# Antibody Fv design against a bacterial DUF4926 domain-containing protein

Target, a bacterial DUF4926 domain-containing protein: MIAEHDTVVLTTAIAEHGLQAGDVGTVVHAYPDAQAFEVEFVSGDGSTVAVVTVEAGGVRPVAGSEILHVRNLPAST

Starting Fv, numbered sequentially along each chain: VH: QVQLVQSGAEVKKPGSSVKVSCKASGYTLTGYSTHWVRQAPGQGLEWIGWINTFYGATEYNEKFKGKATITADESTNTAYMELSSLRSEDTAVYYCARTSPPPRLAYWGQGTLVTVSS VL: DIQMTQSPSTLSASVGDRVTITCRSSQSISNSYGLNFLEWYQQKPGKAPKLLIYKASNLESGVPARFSGSGSGTEFTLTISSLQPDDFATYYCFQDKSNPLTFGQGTKVEVK

This is the structural model for those sequences.
């Protein structure tokens, strides 16, 4: 089960925050019934892009065989 | 329309068991965790446990471990709670409740009164 | 385990009064991101509880605007700005920060 402080990968986009499947975040709260997680996404300068509620299945753990990549955020428009 | 309909009231003798059903309509049980809550006569609300069928997980209040067993049947869209070795102290109204996103107990069954008497 | 304590246990009030109920937790039910894992429920005799407030301050859809919630850390407040006849009921706070999930003991709001 996904726990607080785990590194997780989005499985679906969250367009209102400019987040895409494959984006990596940190669990800042795991709800006791595992219905959802509060996940923080930060940019490379350490600033918070968003803290979003993600339902079960909308994130997965980073696999031990995975190399993390970076993605540029879209420009503000 | 989201609705939880529980089985009817039960009168049981000490030492027996009871299985309370909670039939979901307007949604699929798989998508949402289901909680059980009890209320003894004249008393407050007490959380019993939850079931999450997406992860295949349950959790119980320690007070109810060995007393309550929470299950679900996805094919009939029904959650269940079985109480074993009933005693008079188990007399209460038992509620099922469903979470909503963001997680919160937004929908409740009507309650099932279980009365344990000799 | 996180204990939830409400005050007062019973409150006598008249229609039109401002009503305040306090809920205290034995340990913080907030996190460093400002999330507050507290809910408020209303219950009338013979009825199932009804969700009023989630995450301490968010009003559930369909709940009248006279209800509001506030607080963080270990102390939380439910406020009814102008009590209506429909509001005489018992109110419970509930934490969903960690297992086991716990309710406060309840606050009965009754007619003066």
């Amino acid at each position: 089960m996904i726990a607080e402080h785990d590194t997780v990968v989005l499985t679906t986009a969250i367009a209102e925050h400019g987040l895409q499947a494959g984006d990596v975040g940190t669990v800042v709260h795991a709800y006791p019934d595992a219905q959802a997680f509060e996940v923080e996404f930060v940019s490379g300068d350490g600033s918070t892009v968003a803290v979003v509620t993600v339902e079960a299945g909308g994130v997965r753990p980073v696999a031990g065989s995975e190399i993390l990549h970076v993605r540029n955020l879209p420009a503000s428009t | 329309q989201v609705q939880l309909v529980q089985s009817g009231a039960e009168v049981k003798k000490p030492g027996s068991s009871v299985k309370v059903s909670c039939k979901a309509s307007g949604y699929t049980l798989t998508g949402y965790s289901t909680h059980w809550v009890r209320q003894a006569p004249g008393q407050g609300l007490e959380w019993i446990g939850w079931i999450n069928t997406f992860y295949g997980a349950t959790e119980y209040n320690e007070k109810f471990k060995g007393k309550a067993t929470i299950t679900a049947d996805e094919s009939t869209n029904t959650a269940y709670m079985e109480l074993s070795s009933l005693r008079s102290e188990d007399t209460a109204v038992y509620y099922c409740a469903r979470t909503s996103p963001p997680p919160r107990l937004a929908y409740w069954g009507q309650g099932t009164l279980v009365t344990v008497s000799s | 385990d996180i204990q939830m304590t409400q005050s007062p246990s019973t409150l006598s009030a008249s229609v039109g009064d401002r009503v305040t109920i306090t809920c205290r937790s034995s340990q913080s039910i907030s996190n460093s991101y400002g999330l507050n894992f507290l809910e408020w429920y209303q219950q009338k005799p013979g009825k199932a509880p009804k969700l009023l407030i989630y995450k301490a301050s968010n009003l559930e859809s369909g709940v009248p605007a006279r209800f509001s919630g506030s607080g963080s850390g270990t102390e939380f407040t439910l406020t009814i700005s102008s009590l209506q006849p429909d509001d005489f009921a018992t109110y419970y706070c509930f934490q969903d920060k960690s297992n086991p999930l716990t309710f406060g003991q309840g606050t009965k709001v009754e007619v003066k």

All structures and binding effects described here were computed, not measured.

## Step 1. Heavy-chain G31L/S33L and light-chain Y33G/L35K

Heavy-chain G31L/S33L with light-chain Y33G/L35K ranked far worse than the parent, the starting Fv. The variant could not be placed on the target with confidence, so only the old contacts could be read.

In CDR-H1, heavy-chain G31 had hydrogen-bonded through its backbone to target Q35, and heavy-chain S33 to both target D33 and Q35. In CDR-L1, light-chain Y33 had rested against target V28 and E40 and hydrogen-bonded to the latter, while light-chain L35 lay against target E38. Replacing the serine and tyrosine removed hydroxyl groups from two separate parts of the interface. That was a plausible cause, although no single change could be blamed.

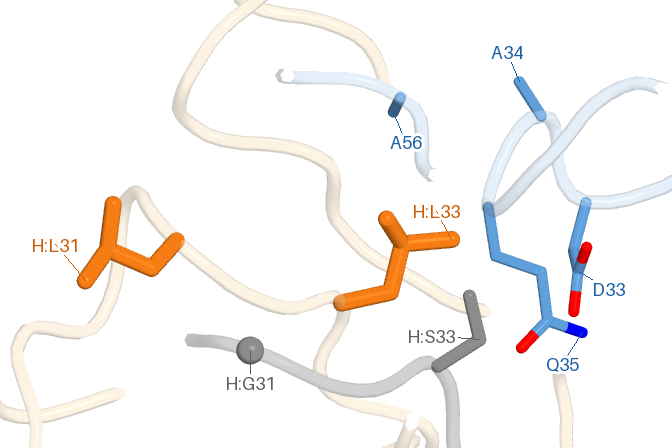
Heavy-chain G31L/S33L beside target D33, A34, Q35 and A56, with old side chains in gray, new ones in orange and target residues in blue. Here and below, any dashes link polar atoms that lie close in one sampled model; the text follows the consensus of the predictions, so the two can differ.

## Step 2. Light-chain F37G

Light-chain F37G left predicted binding essentially unchanged and was not carried forward. The CDR-L1 phenylalanine had lain against target H29 and Y31, whereas glycine made no lasting contact. Light-chain L35 left target E38 and took over both partners, and light-chain K97 also reached target H29. These neighbors may have compensated for the missing ring.

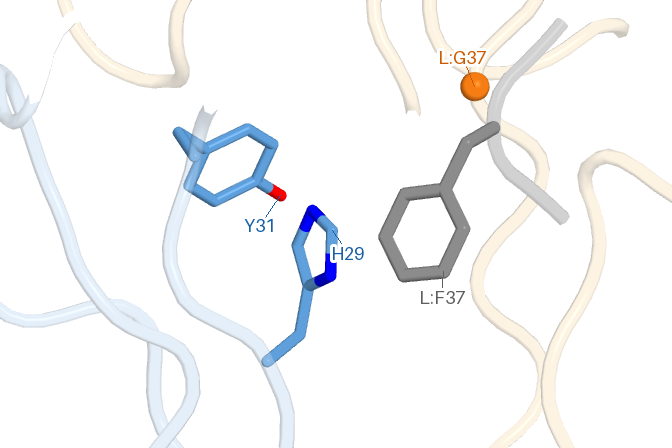
Light-chain F37G with target H29 and Y31.

## Step 3. Heavy-chain G31D/A57E and light-chain L35N/N99E

Combining heavy-chain G31D/A57E with light-chain L35N/N99E greatly reduced predicted binding, and the parent was retained. Heavy-chain D31 kept the backbone hydrogen bond to target Q35, heavy-chain E57 in CDR-H2 made fuller contact with target M1, and light-chain N35 stayed against target E38.

In CDR-L3, light-chain N99 had hydrogen-bonded to the backbone of target P32. Glutamate still touched the proline but lost the bond, as expected for a carboxylate that cannot donate to a backbone carbonyl. Heavy-chain T99 and P103 also lost contacts with target Q35. Adding several acidic groups against an already acidic surface may have contributed.

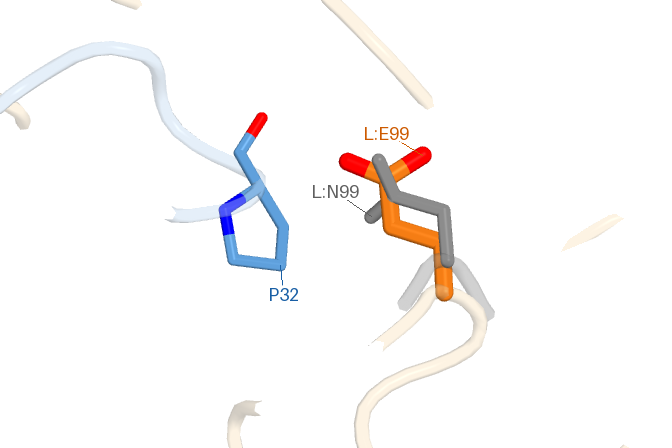
Light-chain N99E with target P32.

## Step 4. Heavy-chain Y55R

Heavy-chain Y55R underperformed the parent in silico and was dropped. The CDR-H2 tyrosine had covered a largely nonpolar patch formed by target M1, A34, F37 and A56. Arginine retained only target A34, and the adjacent heavy-chain F54 lost its hold on target A56 and G57. A broad aromatic ring probably suited this patch better than a flexible, charged side chain, which formed no salt bridge in return.

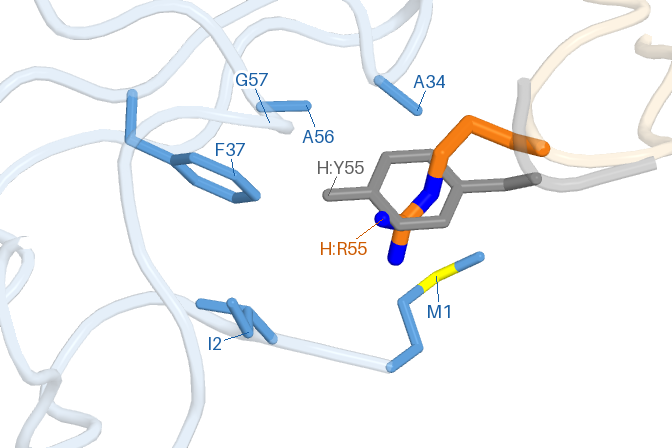
Heavy-chain Y55R with target M1, I2, A34, F37, A56 and G57.

## Step 5. Heavy-chain S33L and light-chain F37P/S98G/N99R

With heavy-chain S33L and light-chain F37P/S98G/N99R, the design came out far behind in the prediction, and the parent stood. No reliable binding arrangement was found.

Leucine could not reproduce the side-chain hydrogen bonds of heavy-chain S33 to target D33 and Q35. The light-chain changes also removed the ring against target H29 and Y31, the amide bonded to target P32, and a serine that only grazed that proline. Proline and glycine could have altered the loop shapes as well. S33L was common to both variants that could not be placed, which cast suspicion on it without isolating its effect.

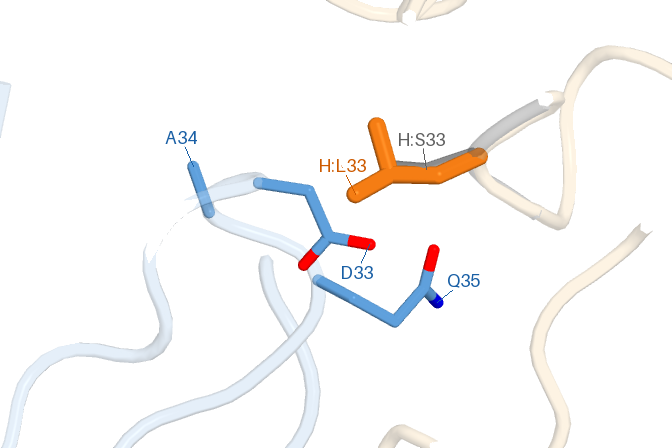
Heavy-chain S33L with target D33, A34 and Q35, shown with the variant laid onto the parent's pose.

## Step 6. Heavy-chain P101N and light-chain N99W

Heavy-chain P101N paired with light-chain N99W ranked far worse and was discarded. In CDR-H3, asparagine lay against target E55 as proline had, without adding a hydrogen bond. Light-chain W99 still touched target P32 but lacked the bond to its backbone, and heavy-chain Y55 lost contact with target F37. The missing bond echoed step 3 and suggested that bulk was no substitute for a well-placed amide, though the heavy-chain change may also have mattered.

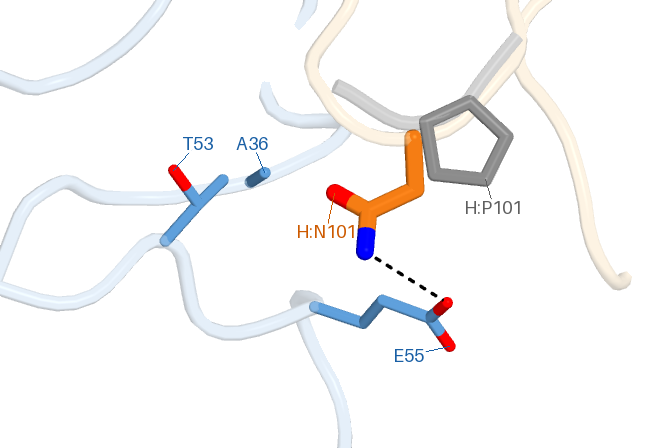
Heavy-chain P101N with target A36, T53 and E55.

## Step 7. Light-chain D96N

Light-chain D96N improved predicted binding and became the new parent. The CDR-L3 aspartate had only brushed target H29, Y31 and P32, whereas asparagine settled against target Y31. The change preserved side-chain size while removing a negative charge. A neutral amide was probably easier to bury beside an aromatic ring, on a target loop that carried its own acidic residue, D33.

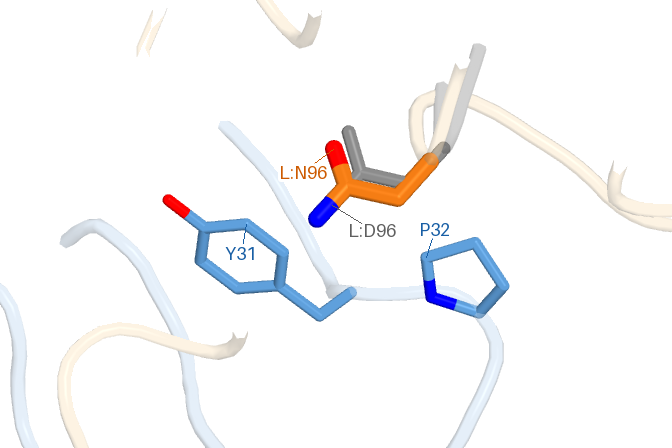
Light-chain D96N with target Y31 and P32.

## Step 8. Heavy-chain G31D/Y32H/P101A and light-chain L35M

Heavy-chain G31D/Y32H/P101A with light-chain L35M outperformed the parent in silico, and all four changes were carried forward. Heavy-chain D31 preserved the backbone bond to target Q35, and heavy-chain H32 lightly touched target E55 as well as Q35. Heavy-chain A101 remained against target E55, and light-chain M35 against target E38.

The contacts did not explain the gain. Heavy-chain S33 even lost its side-chain bond to target Q35, and heavy-chain P102 and light-chain K55 lost contacts with target T53. The presence of G31D here did suggest that it had not been the sole cause of the decline in step 3.

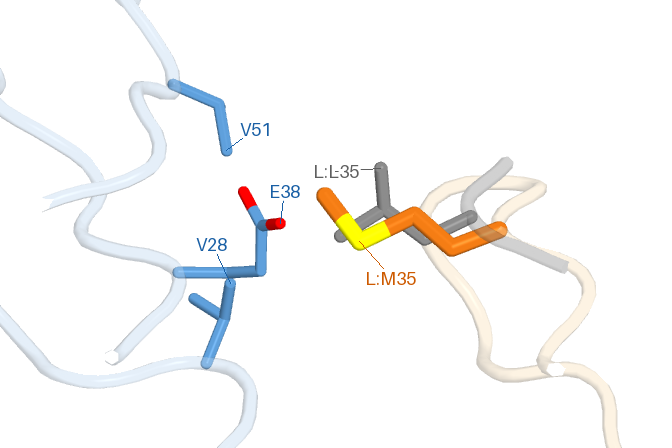
Light-chain L35M with target V28, E38 and V51.

## Step 9. Heavy-chain A106D and light-chain L101V

The variant carrying heavy-chain A106D and light-chain L101V came out ahead in the prediction and replaced the parent. Heavy-chain position 106, in CDR-H3, had no persistent target contact before or after. In CDR-L3, the smaller valine kept the nonpolar contact that leucine had made with target P32.

The surrounding hydrogen bonds rearranged. Heavy-chain T99 switched its bond from target Q35 to D33, heavy-chain S33 shifted from the side chain of target D33 to its backbone, and heavy-chain W50 lost its bond to target P32. The target loop may have seated more favorably, but neither change could be credited alone.

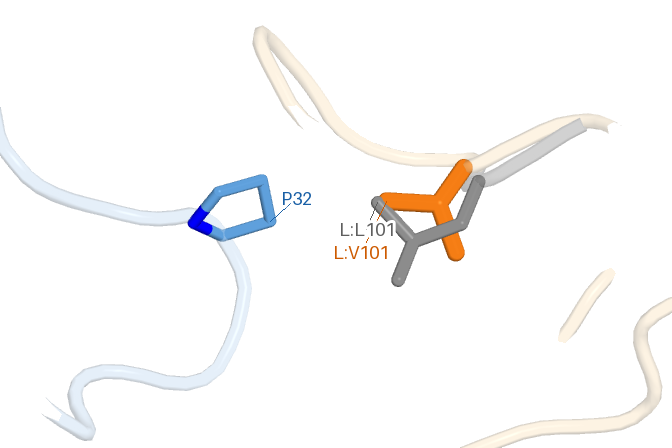
Light-chain L101V with target P32.

## Step 10. Light-chain F37L

Predicted binding was reduced by light-chain F37L, so phenylalanine was kept. Leucine still contacted target H29 and Y31. However, light-chain Y33 lost both its packing and its hydrogen bond with target E40, while light-chain S32 gained a bond to target E4.

Because glycine had been tolerated in step 2, albeit in an earlier parent, a simple need for an aromatic ring did not fit. Leucine may instead have shifted CDR-L1 in a way that cost the E40 interaction.

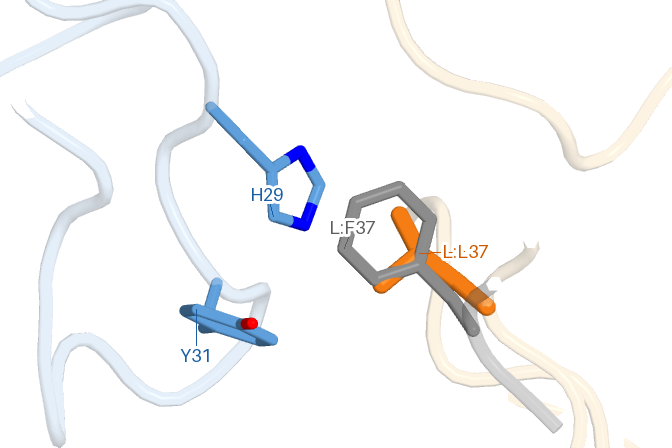
Light-chain F37L with target H29 and Y31.

## Step 11. Light-chain K55H/N96F

Light-chain K55H/N96F ranked about level with the parent and was not adopted. In CDR-L2, histidine gave up the lysine's salt bridge with target E38 and hydrogen-bonded to target Y31 instead. Light-chain N96 made only glancing contacts in this parent, whereas phenylalanine lay against target Y31, P32 and D33. The added packing may have offset the lost charge pair, or both effects may have been small.

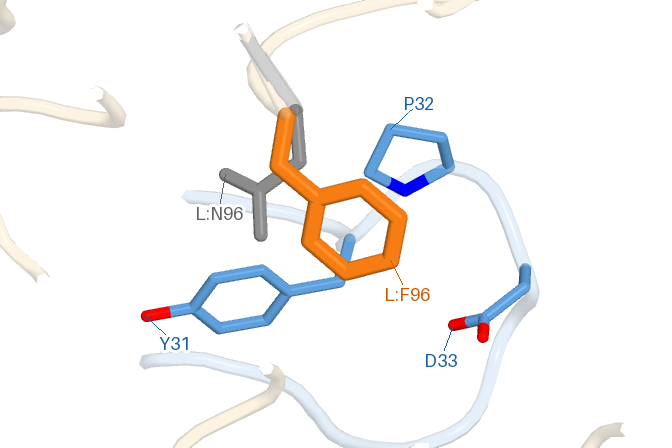
Light-chain N96F with target Y31, P32 and D33.

## Step 12. Heavy-chain S100R and light-chain N96I/N99L/V101I

Heavy-chain S100R together with light-chain N96I/N99L/V101I underperformed by a wide margin, and none of the changes was kept. Heavy-chain R100 in CDR-H3, like the serine before it, scarcely reached target Q35. Light-chain I96 rested on target Y31, and light-chain L99 and I101 on target P32.

Leucine could not supply the hydrogen bond from light-chain position 99 to the target P32 backbone. Heavy-chain S33 and W50 regained bonds to target Q35 and P32, respectively, but these evidently did not compensate. The result again pointed to light-chain N99, although crowding by the larger side chains was also possible.

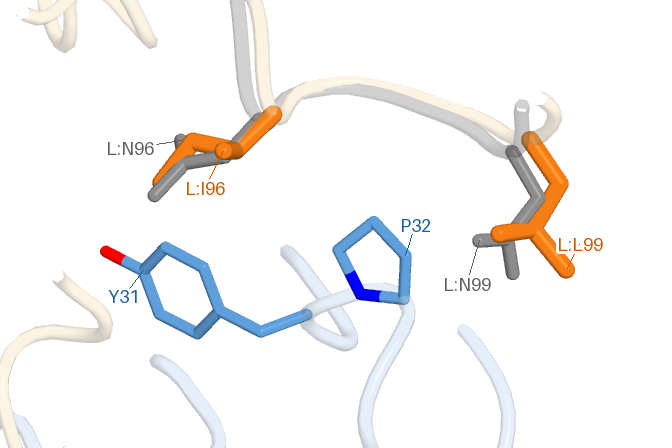
Light-chain N96I/N99L with target Y31 and P32.

## Step 13. Heavy-chain S100A

With heavy-chain S100A, predicted binding was effectively unchanged, and the parent remained in place. Serine and alanine both made only marginal contact with target Q35. The hydroxyl therefore appeared to contribute little, in keeping with its lack of a hydrogen bond to the target.

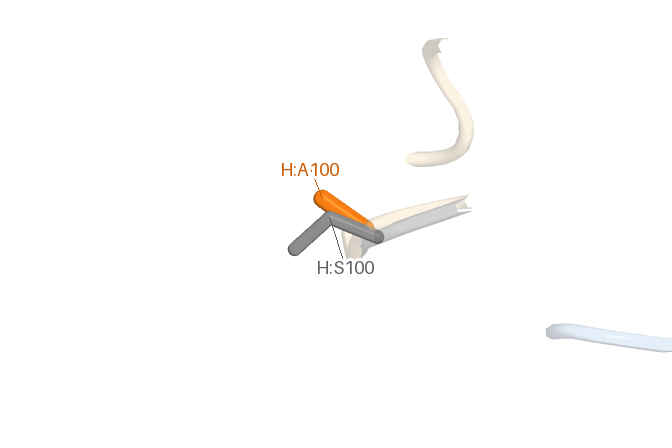
Heavy-chain S100A, with no target residue close enough to be drawn.

## Step 14. Heavy-chain W50H and light-chain K55Y

Heavy-chain W50H with light-chain K55Y ranked worse than the parent and was set aside. The CDR-H2 tryptophan had spanned target P32 and D33, but the smaller histidine reached only D33. Light-chain Y55 traded the salt bridge with target E38 for hydrogen bonds to target Y31 and E38. Reduced coverage of the proline and loss of the charge pair were both plausible costs, and their effects were not separated.

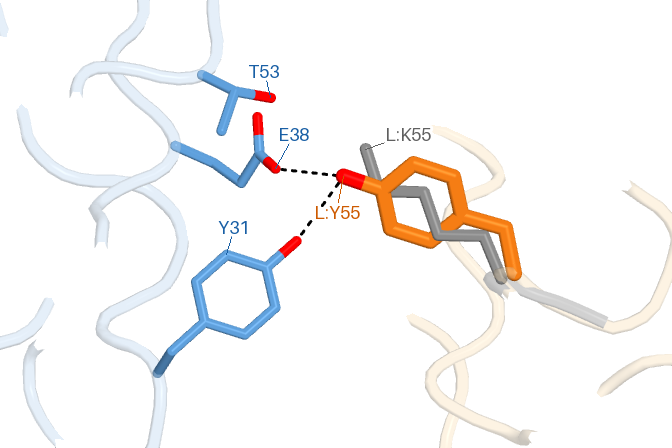
Light-chain K55Y with target Y31, E38 and T53.

## Step 15. Heavy-chain T99K and light-chain S98Y

Heavy-chain T99K and light-chain S98Y together sharply reduced predicted binding and were not retained. Heavy-chain T99 had hydrogen-bonded to target D33 and fitted against target D33 and Q35. Lysine, despite its complementary charge, only skimmed D33. Light-chain Y98 stayed as peripheral to target P32 as serine had been.

Heavy-chain T30 and S33 gained contacts with target Q35, but heavy-chain P103 lost that partner and heavy-chain Y55 lost target F37. Lysine may have been too long for a site suited to a short hydroxyl side chain, although an effect of the tyrosine could not be excluded.

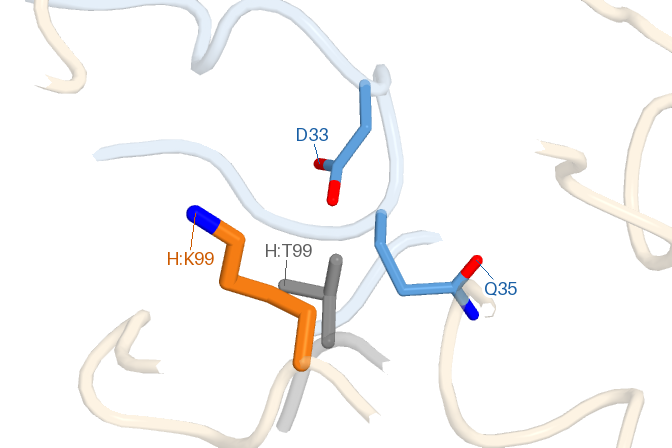
Heavy-chain T99K with target D33 and Q35.

## Final design and target preferences

The best design was that of step 9, carrying heavy-chain G31D/Y32H/P101A/A106D and light-chain L35M/D96N/L101V. It ranked far better than the starting Fv, and its interface was predicted with confidence.

Final sequence: VH: QVQLVQSGAEVKKPGSSVKVSCKASGYTLTDHSTHWVRQAPGQGLEWIGWINTFYGATEYNEKFKGKATITADESTNTAYMELSSLRSEDTAVYYCARTSAPPRLDYWGQGTLVTVSS VL: DIQMTQSPSTLSASVGDRVTITCRSSQSISNSYGMNFLEWYQQKPGKAPKLLIYKASNLESGVPARFSGSGSGTEFTLTISSLQPDDFATYYCFQNKSNPVTFGQGTKVEVK

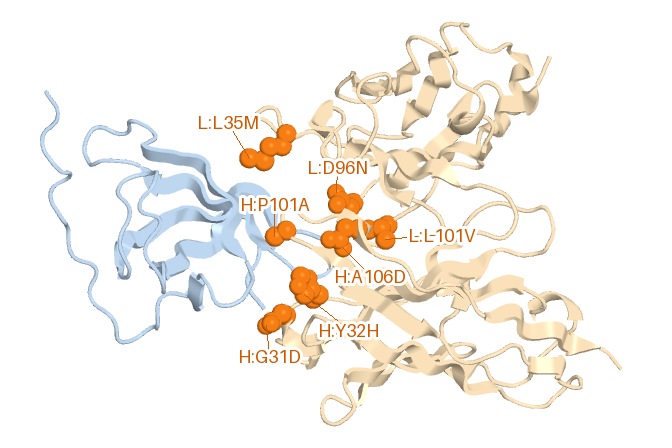
The final complex, with the target in pale blue, the binder in pale orange and side chains that differ from the start as orange spheres.

The modelled interface centered on the target loop from Y31 to Q35. There the predictions favored compact hydrogen-bonding side chains: heavy-chain S33, H35 and T99 at target D33, heavy-chain N52 at the backbone of target D33 and A34, and light-chain N99 at the backbone of target P32. Heavy-chain H35 and N52 were never varied, so their roles rested on contacts alone. Beside this loop, neutral asparagine was preferred to aspartate at light-chain position 96.

Around that polar core, the predictions favored nonpolar and aromatic cover. Heavy-chain W50 and light-chain V101 lay against target P32, heavy-chain F54 and Y55 covered the patch around target A56, and light-chain F37 met target H29 and Y31. On the target's acidic strand, light-chain Y33 hydrogen-bonded to E40 and light-chain K55 paired with E38.

The predictions argued against arginine at heavy-chain position 55 and leucine at light-chain position 37. They also disfavored larger side chains at heavy-chain positions 33 and 99 and every replacement tried for light-chain N99, although these were only tested alongside other changes.